The starting design is a 75-residue minibinder that lays its first helix along the EbsC protein of Trypanosoma, while its second helix adds a few contacts.

Target sequence: MDKVKRYLLNCGADYIVPQICEFSASCATSELAAQQLSCIPAMIAKSLSFTLAKKEGRDPIPIIILASGDTKVSNDKYRSKFGCRPVMIRREDVEDVVGFAPGGVCPFGVNENVRVYLDVSLRRFETVHVAAGAANSTAPMSIGELERFSGFVEWIDVCDGWSEQEASDGAAAPSSS

Starting design: QSEPILFMIMLLMFEIIELESRLEAIESNPDPDAADRREIASLRRELAELEALMAEYRRMYRAANGRESGKNHGQ

Folding the sequences together gives this model.
Amino acid sequence: MDKVKRYLLNCGADYIVPQICEFSASCATSELAAQQLSCIPAMIAKSLSFTLAKKEGRDPIPIIILASGDTKVSNDKYRSKFGCRPVMIRREDVEDVVGFAPGGVCPFGVNENVRVYLDVSLRRFETVHVAAGAANSTAPMSIGELERFSGFVEWIDVCDGWSEQEASDGAAAPSSS
Amino acid sequence: QSEPILFMIMLLMFEIIELESRLEAIESNPDPDAADRREIASLRRELAELEALMAEYRRMYRAANGRESGKNHGQ
Repeated sequence: MDKVKRYLLNCGADYIVPQICEFSASCATSELAAQQLSCIPAMIAKSLSFTLAKKEGRDPIPIIILASGDTKVSNDKYRSKFGCRPVMIRREDVEDVVGFAPGGVCPFGVNENVRVYLDVSLRRFETVHVAAGAANSTAPMSIGELERFSGFVEWIDVCDGWSEQEASDGAAAPSSS
Repeated sequence: QSEPILFMIMLLMFEIIELESRLEAIESNPDPDAADRREIASLRRELAELEALMAEYRRMYRAANGRESGKNHGQ
């Protein structure tokens, strides 16, 4: 928890700190609680931790992919992007490798060698909900806030289970050329 | 007061989504070993427990908000 707050303070996102909801404390207002009820799985930005298999002589590279909660990682898209199949970091290794325990994984203050990616499935919504460093902590974030504060490398497209039509209707997905 | 119930529903959504994603990643491995198969069984058991708990919290939320509103007819 304190690590996420320090990270946000250091990058000029201190106004987000009061928006972090912790279960051991009541939600700040009835409006925040009502937003949380209207949240559907698609509006959750899940943080998936993988290890990129390095070719000979190099240590594996840990990554985090933020993607909508209703999606599934596509083996084909993932392999096309990263050159290897998706291999999740084992639950017992996540905290040591990434810097957050399972259930609290988020991009805000990950270990220095961890690469963060945002999946285009997130662009369906103006605001998503992310874990905030502990299993009992979440925060609302706009897509623009994720871009500014997540430390992400790039937007990627490695998930299935969401409609290309939905992405076209609701989000300004960048056109490829 | 339904606010703590709503927050628990959201926390359960996060946990279910994480376990489902982990299950999907392991099941996508074309060459699972015995440890993978044990983890799949464990994740399925955990998910069934979380889904039952989610259903209970959703019933609690509906009871707190839905049924009381129509009962205030004077005698």

Binder Phe7, Met10, Phe14 and Ile17 form a nonpolar stripe, with Phe14 seated among target Ile44, His129, Val130, Ala131 and Thr138. Farther along, binder Ser21, Glu24 and Arg22 meet the target's basic Lys46, Lys72 and Arg91, respectively. All structures and mutation effects here are computational predictions, not measurements.

## Mutant 1

The combination p.Glu3Tyr/p.Met10Trp/p.Arg22Met is predicted to impair binding. Binder Tyr3 settles against target Ala33, and Trp10 adds packing and a hydrogen bond to target Gln36. However, binder positions 22 and 18 lose their hydrogen bonds to the target backbone at Ile89 and Gly103. No single mutation can be blamed, and the starting design stays.

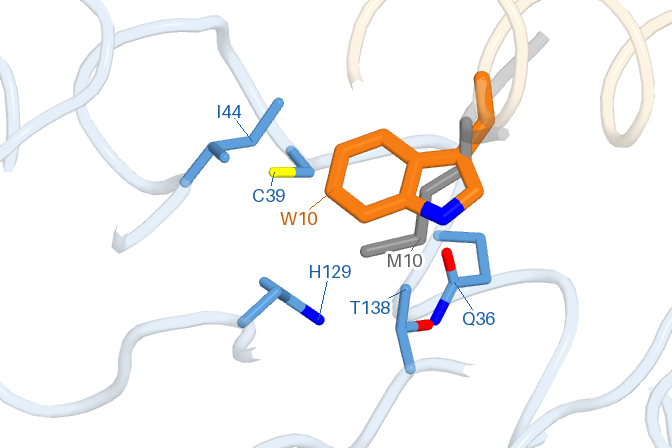
p.Met10Trp near target Gln36, Ile44 and His129, with the old side chain gray, the new orange and target residues blue. Only one of the repeated predictions is pictured each time, with dashes for its possible hydrogen bonds; the description keeps to bonds found in a majority of the models.

## Mutant 2

If the binder undergoes p.Leu6Val/p.Phe7Thr/p.Ile17Trp, its complex is expected to form far less readily. No reliable placement emerges, so the new contacts are unknown. The smaller side chains may surrender packing on target Ala33 and Phe23, or tryptophan may crowd the site beside target Pro41, Ile44 and Gly69.

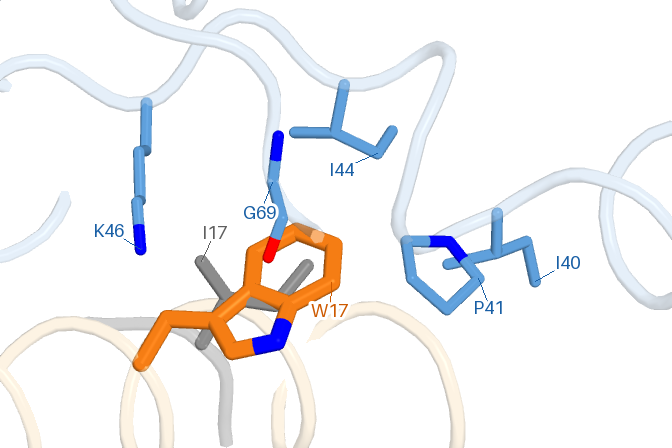
p.Ile17Trp beside target Pro41, Ile44, Lys46 and Gly69.

## Mutant 3

Grafting p.Phe7Val/p.Phe14Lys/p.Arg22Glu onto the running best loosens its predicted grip. Binder Val7 retains only target Phe23, while Lys14 trades most of the ring's packing for hydrogen bonds to the target backbone at Gly103 and Ala135. Lost nonpolar contact plausibly outweighs the new salt bridge from binder Glu22 to target Arg91.

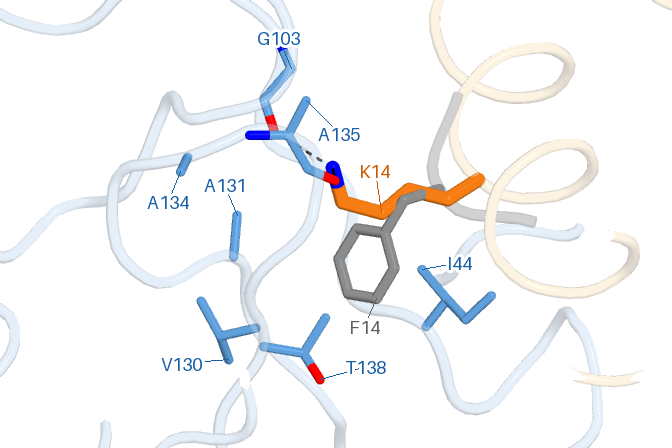
p.Phe14Lys among target Ile44, Gly103, Ala135 and Thr138.

## Mutant 4

The mutation p.Ser21Asp is predicted to improve binding. Where serine donates or accepts a hydrogen bond with target Lys46, aspartate forms a salt bridge and also touches target Leu48. Binder Glu24 gains a salt bridge to target Lys72 as well. Negative charge appears to suit this pair of lysines, and Asp21 enters the running best.

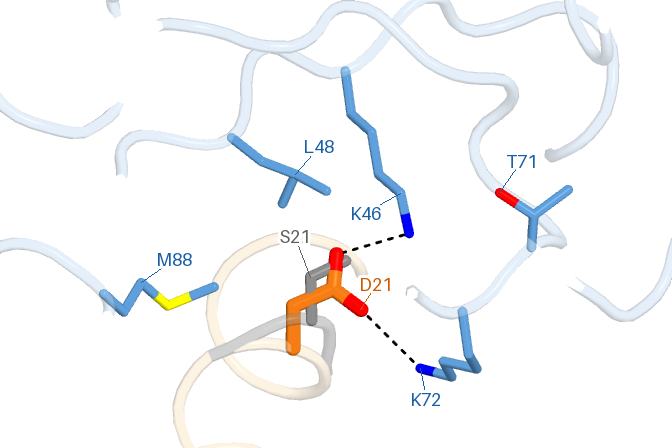
p.Ser21Asp near target Lys46, Leu48 and Lys72.

## Mutant 5

With p.Arg22Tyr, the complex is expected to form about as readily. Tyrosine keeps arginine's packing on target Met88 and Arg91 but not its hydrogen bond to target Ile89. That bond may be dispensable, or offset by new contacts such as binder Glu18 against target Pro102. Arginine is retained.

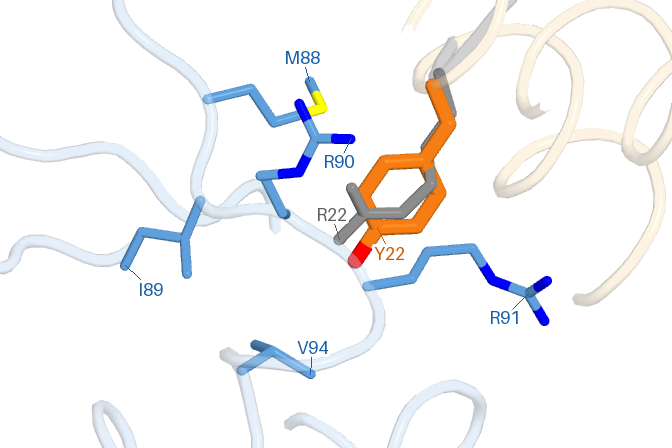
p.Arg22Tyr beside target Met88, Ile89 and Arg91.

## Mutant 6

Adding p.Ala25Phe leaves the modelled grip essentially unchanged. Alanine touches only target Met88, whereas the ring also reaches target Phe50, Val73 and Pro86. Binder Glu39 meanwhile loses its salt bridge to target Arg91. Broader contact brings no evident gain, and the running best stands.

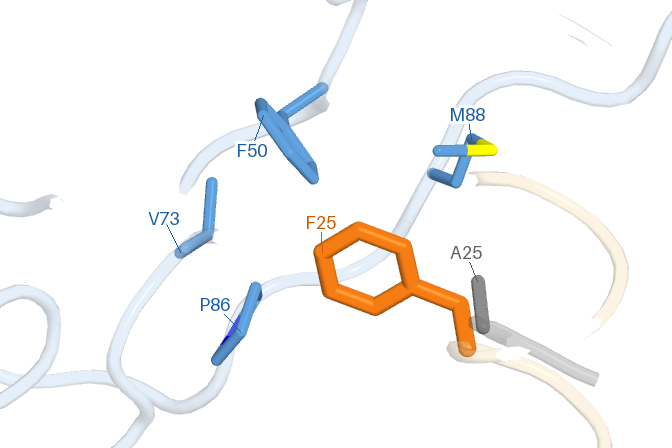
p.Ala25Phe among target Phe50, Val73, Pro86 and Met88.

## Mutant 7

The mutation p.Phe14Tyr is predicted to impair binding. The ring keeps target Ile44 and Thr138 but leaves His129, Val130 and Ala131, and binder Phe7 and Met10 also shed contacts. Burying a hydroxyl without a partner is costly, which may explain the poorer seating.

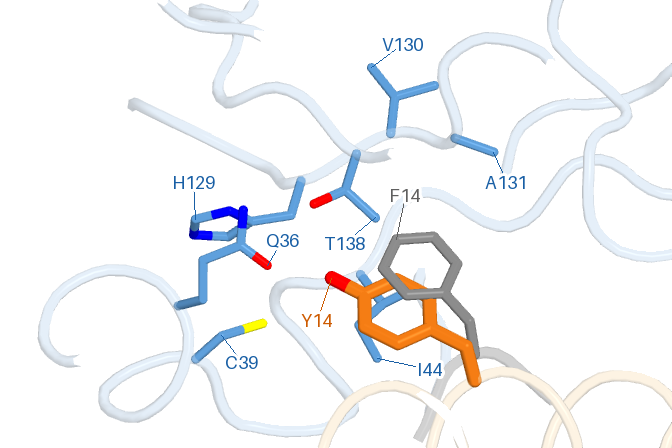
p.Phe14Tyr among target Ile44, His129, Val130, Ala131 and Thr138.

## Mutant 8

After p.Glu18Tyr/p.Arg22Trp/p.Arg62Tyr, the complex is expected to form far less readily. Each ring finds new packing, on target Pro102, Arg90 and Leu37 respectively, but the hydrogen bonds to the target backbone at Gly103 and Ile89 disappear. Mutant 1 loses the same pair, suggesting that bulk is a poor substitute, although neither case isolates the cause.

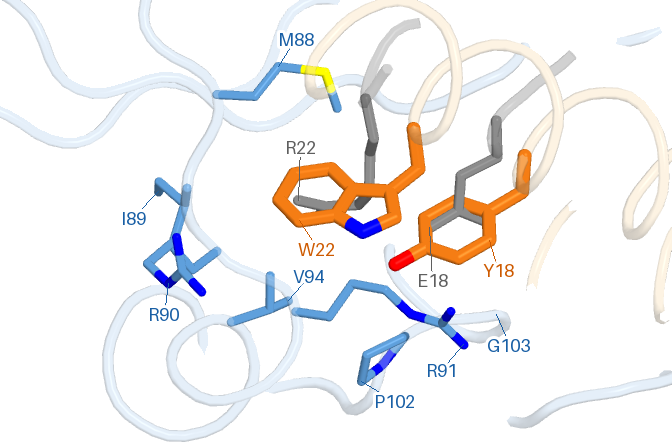
p.Glu18Tyr/p.Arg22Trp near target Met88, Arg91, Pro102 and Gly103.

## Mutant 9

Grafting p.Met8Gln/p.Asp21Ala/p.Tyr61Arg onto the running best loosens its computed grip. Binder Ala21 still touches target Lys46 and Leu48 but cannot form the salt bridge, a loss that mutant 4 suggests matters. Binder Gln8 also leaves target Phe23, and Arg61 merely grazes target Leu37, so the cost may be shared.

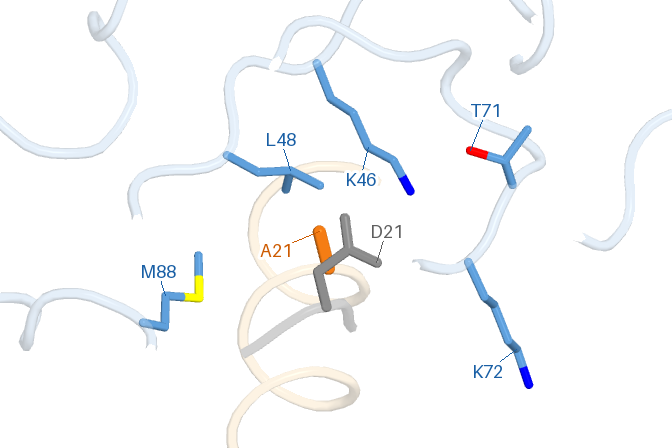
p.Asp21Ala near target Lys46, Leu48 and Lys72.

## Mutant 10

The combination p.Met10Phe/p.Glu18Ala/p.Glu20Ala is predicted to impair binding. Binder Phe10 keeps methionine's partners, and position 20 has no lasting contact either way. Binder Ala18 forfeits the hydrogen bond to target Gly103, and Phe14 slips off target Ala131. The missing glutamate is a plausible but unproven cause.

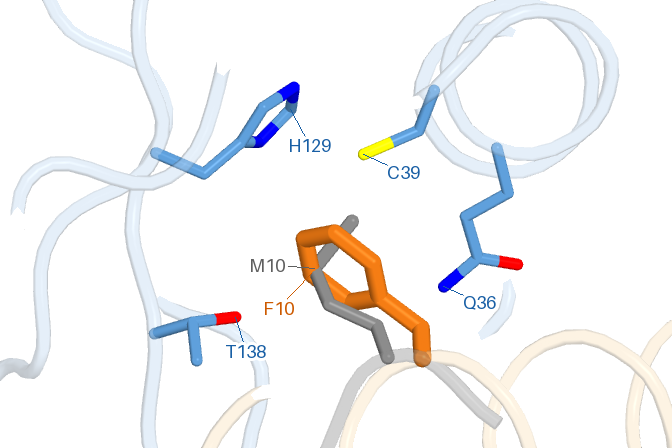
p.Met10Phe among target Gln36, Cys39, His129 and Thr138.

## Mutant 11

If the binder undergoes p.Leu6Met/p.Phe7Tyr/p.Leu43Met, its complex is expected to form less readily. Binder Met6 still meets target Leu37, but Tyr7 loses target Glu22 and Phe23, and Met43 gives up a faint contact with target Arg91. As at binder position 14, an added hydroxyl may unsettle a ring, though the mutations cannot be separated.

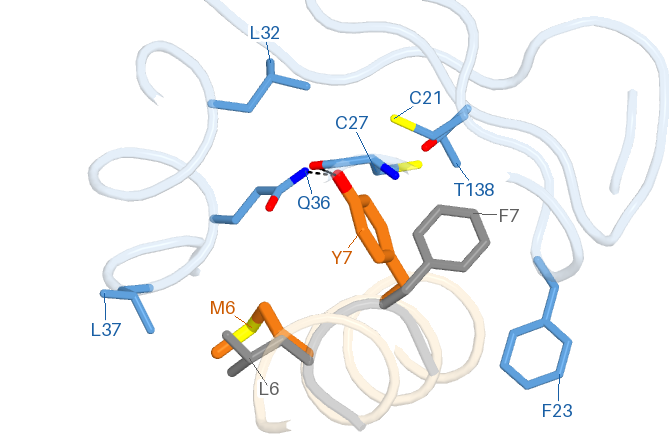
p.Leu6Met/p.Phe7Tyr near target Cys21, Phe23, Gln36 and Leu37.

## Mutant 12

Introducing p.Leu43Phe leaves the predicted grip about the same. The ring rests on target Arg91, which leucine only brushes, while binder Glu39 loses its salt bridge to that arginine. The effects may cancel or both be small, and leucine stays.

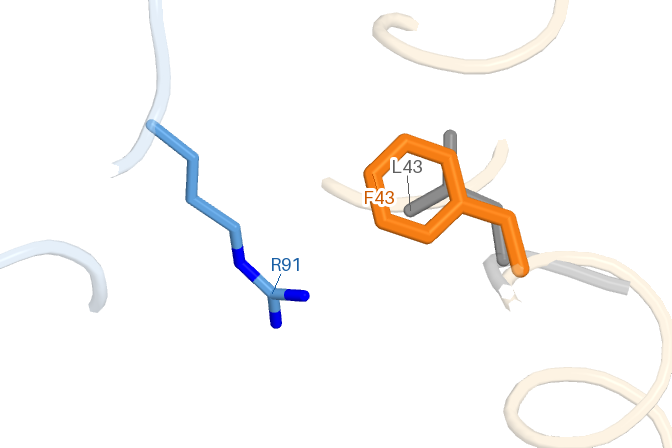
p.Leu43Phe beside target Arg91.

## Mutant 13

The mutation p.Leu19Arg is predicted to impair binding severely. Leucine scarcely reaches target Arg91, whereas arginine lies against target Met88 and Arg91, and the binder adopts a different pose. Repulsion between positive charges is a likely contributor, so even a peripheral position can matter.

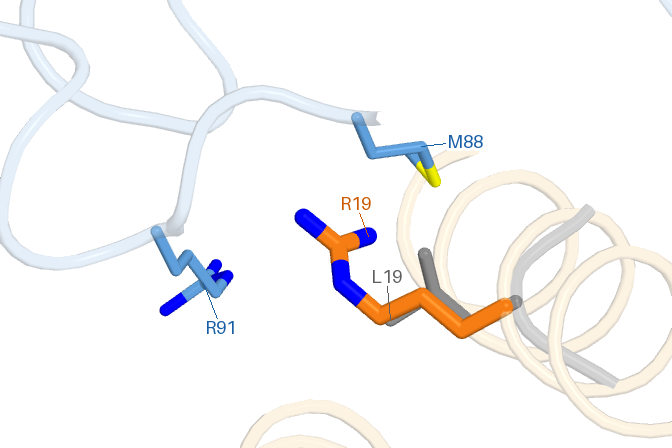
p.Leu19Arg near target Met88 and Arg91, with the old binder superimposed on the new pose.

## Mutant 14

With p.Glu39Asp, the complex is expected to form about as readily. The shorter acid pairs with target Arg90 instead of Arg91, and binder Glu24 loses its salt bridge to target Lys72. Either arginine seems an adequate partner, and the mutation is not carried forward.

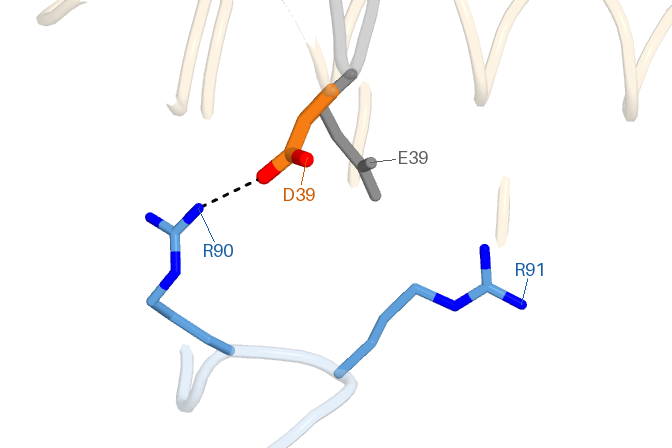
p.Glu39Asp beside target Arg90 and Arg91.

## Mutant 15

Grafting p.Met13Tyr/p.Ala25Phe/p.Asn65Arg onto the running best improves its predicted grip. Binder Tyr13 exchanges methionine's contact with target Ile44 for Ile40 and Pro41, and hydrogen-bonds to the backbone of target Leu37. Binder Arg65 bonds to the backbone of target Ala33, where asparagine has no stable partner. Binder Phe25 extends from target Met88 to Pro86 and Val87.

Since p.Ala25Phe alone is neutral, the gain presumably involves one or both of the other mutations, perhaps in concert with it. All three are kept.

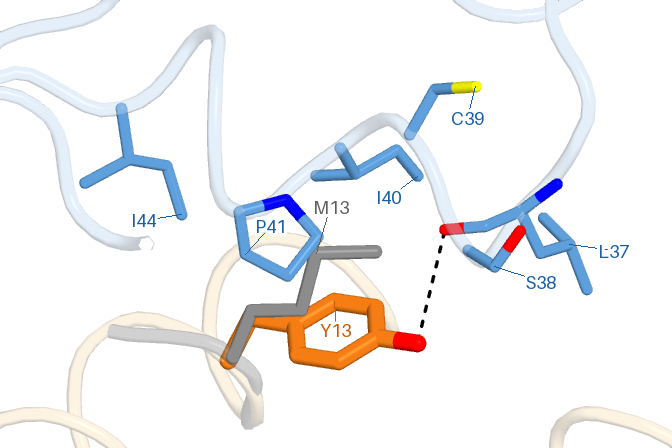
p.Met13Tyr near target Leu37, Ile40, Pro41 and Ile44.

## Mutant 16

The mutation p.Phe14Met is predicted to make little difference to binding. Methionine holds target Ile44, Ala131 and Thr138 while releasing His129 and Val130. Set beside tyrosine and lysine, it suggests that nonpolar character matters more here than aromaticity. Phenylalanine remains.

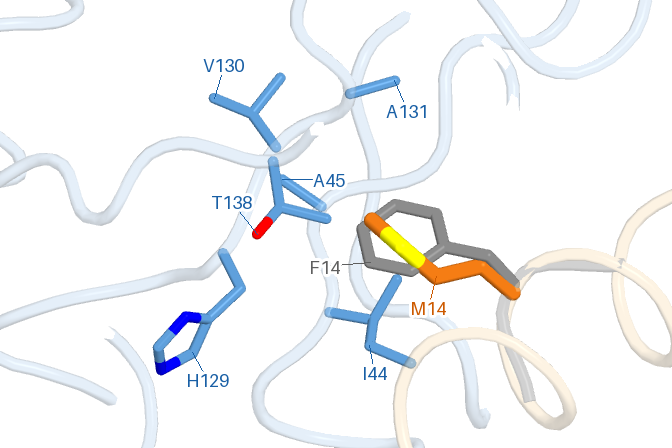
p.Phe14Met among target Ile44, His129, Ala131 and Thr138.

## What the target favors

The best design overall is mutant 15, carrying p.Met13Tyr/p.Ser21Asp/p.Ala25Phe/p.Asn65Arg. Its interface is confidently modelled, and its predicted binding is far better than the starting design's.

Final design: QSEPILFMIMLLYFEIIELEDRLEFIESNPDPDAADRREIASLRRELAELEALMAEYRRMYRAARGRESGKNHGQ

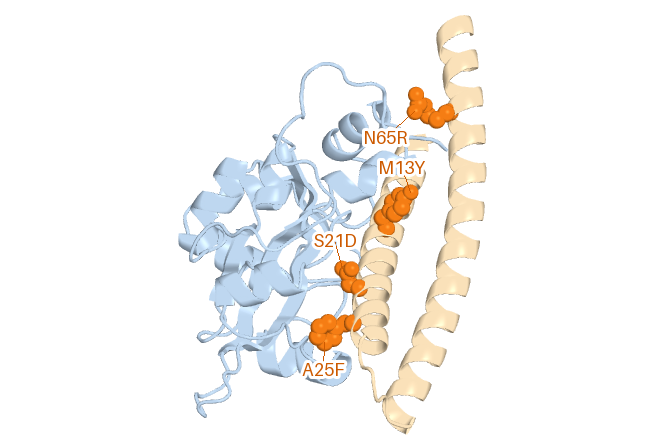
The final complex, with the target pale blue, the binder pale orange and side chains that differ from the start as orange spheres.

The predictions favor a binder with a nonpolar stripe at positions 7, 10, 14 and 17, with phenylalanine or methionine at 14. Polar anchors flank it: most clearly Asp21, paired with target Lys46 and Lys72, and probably Glu18, bonded to target Gly103. Binder Tyr13, Phe25 and Arg65 are favored as a group, while positions 22, 39 and 43 tolerate tyrosine, aspartate and phenylalanine respectively.

The predictions disfavor tyrosine at binder position 14 and arginine at 19, next to target Arg91. Less certainly, they argue against replacing binder Phe7 or trading hydrogen bonds to the target backbone for aromatic bulk.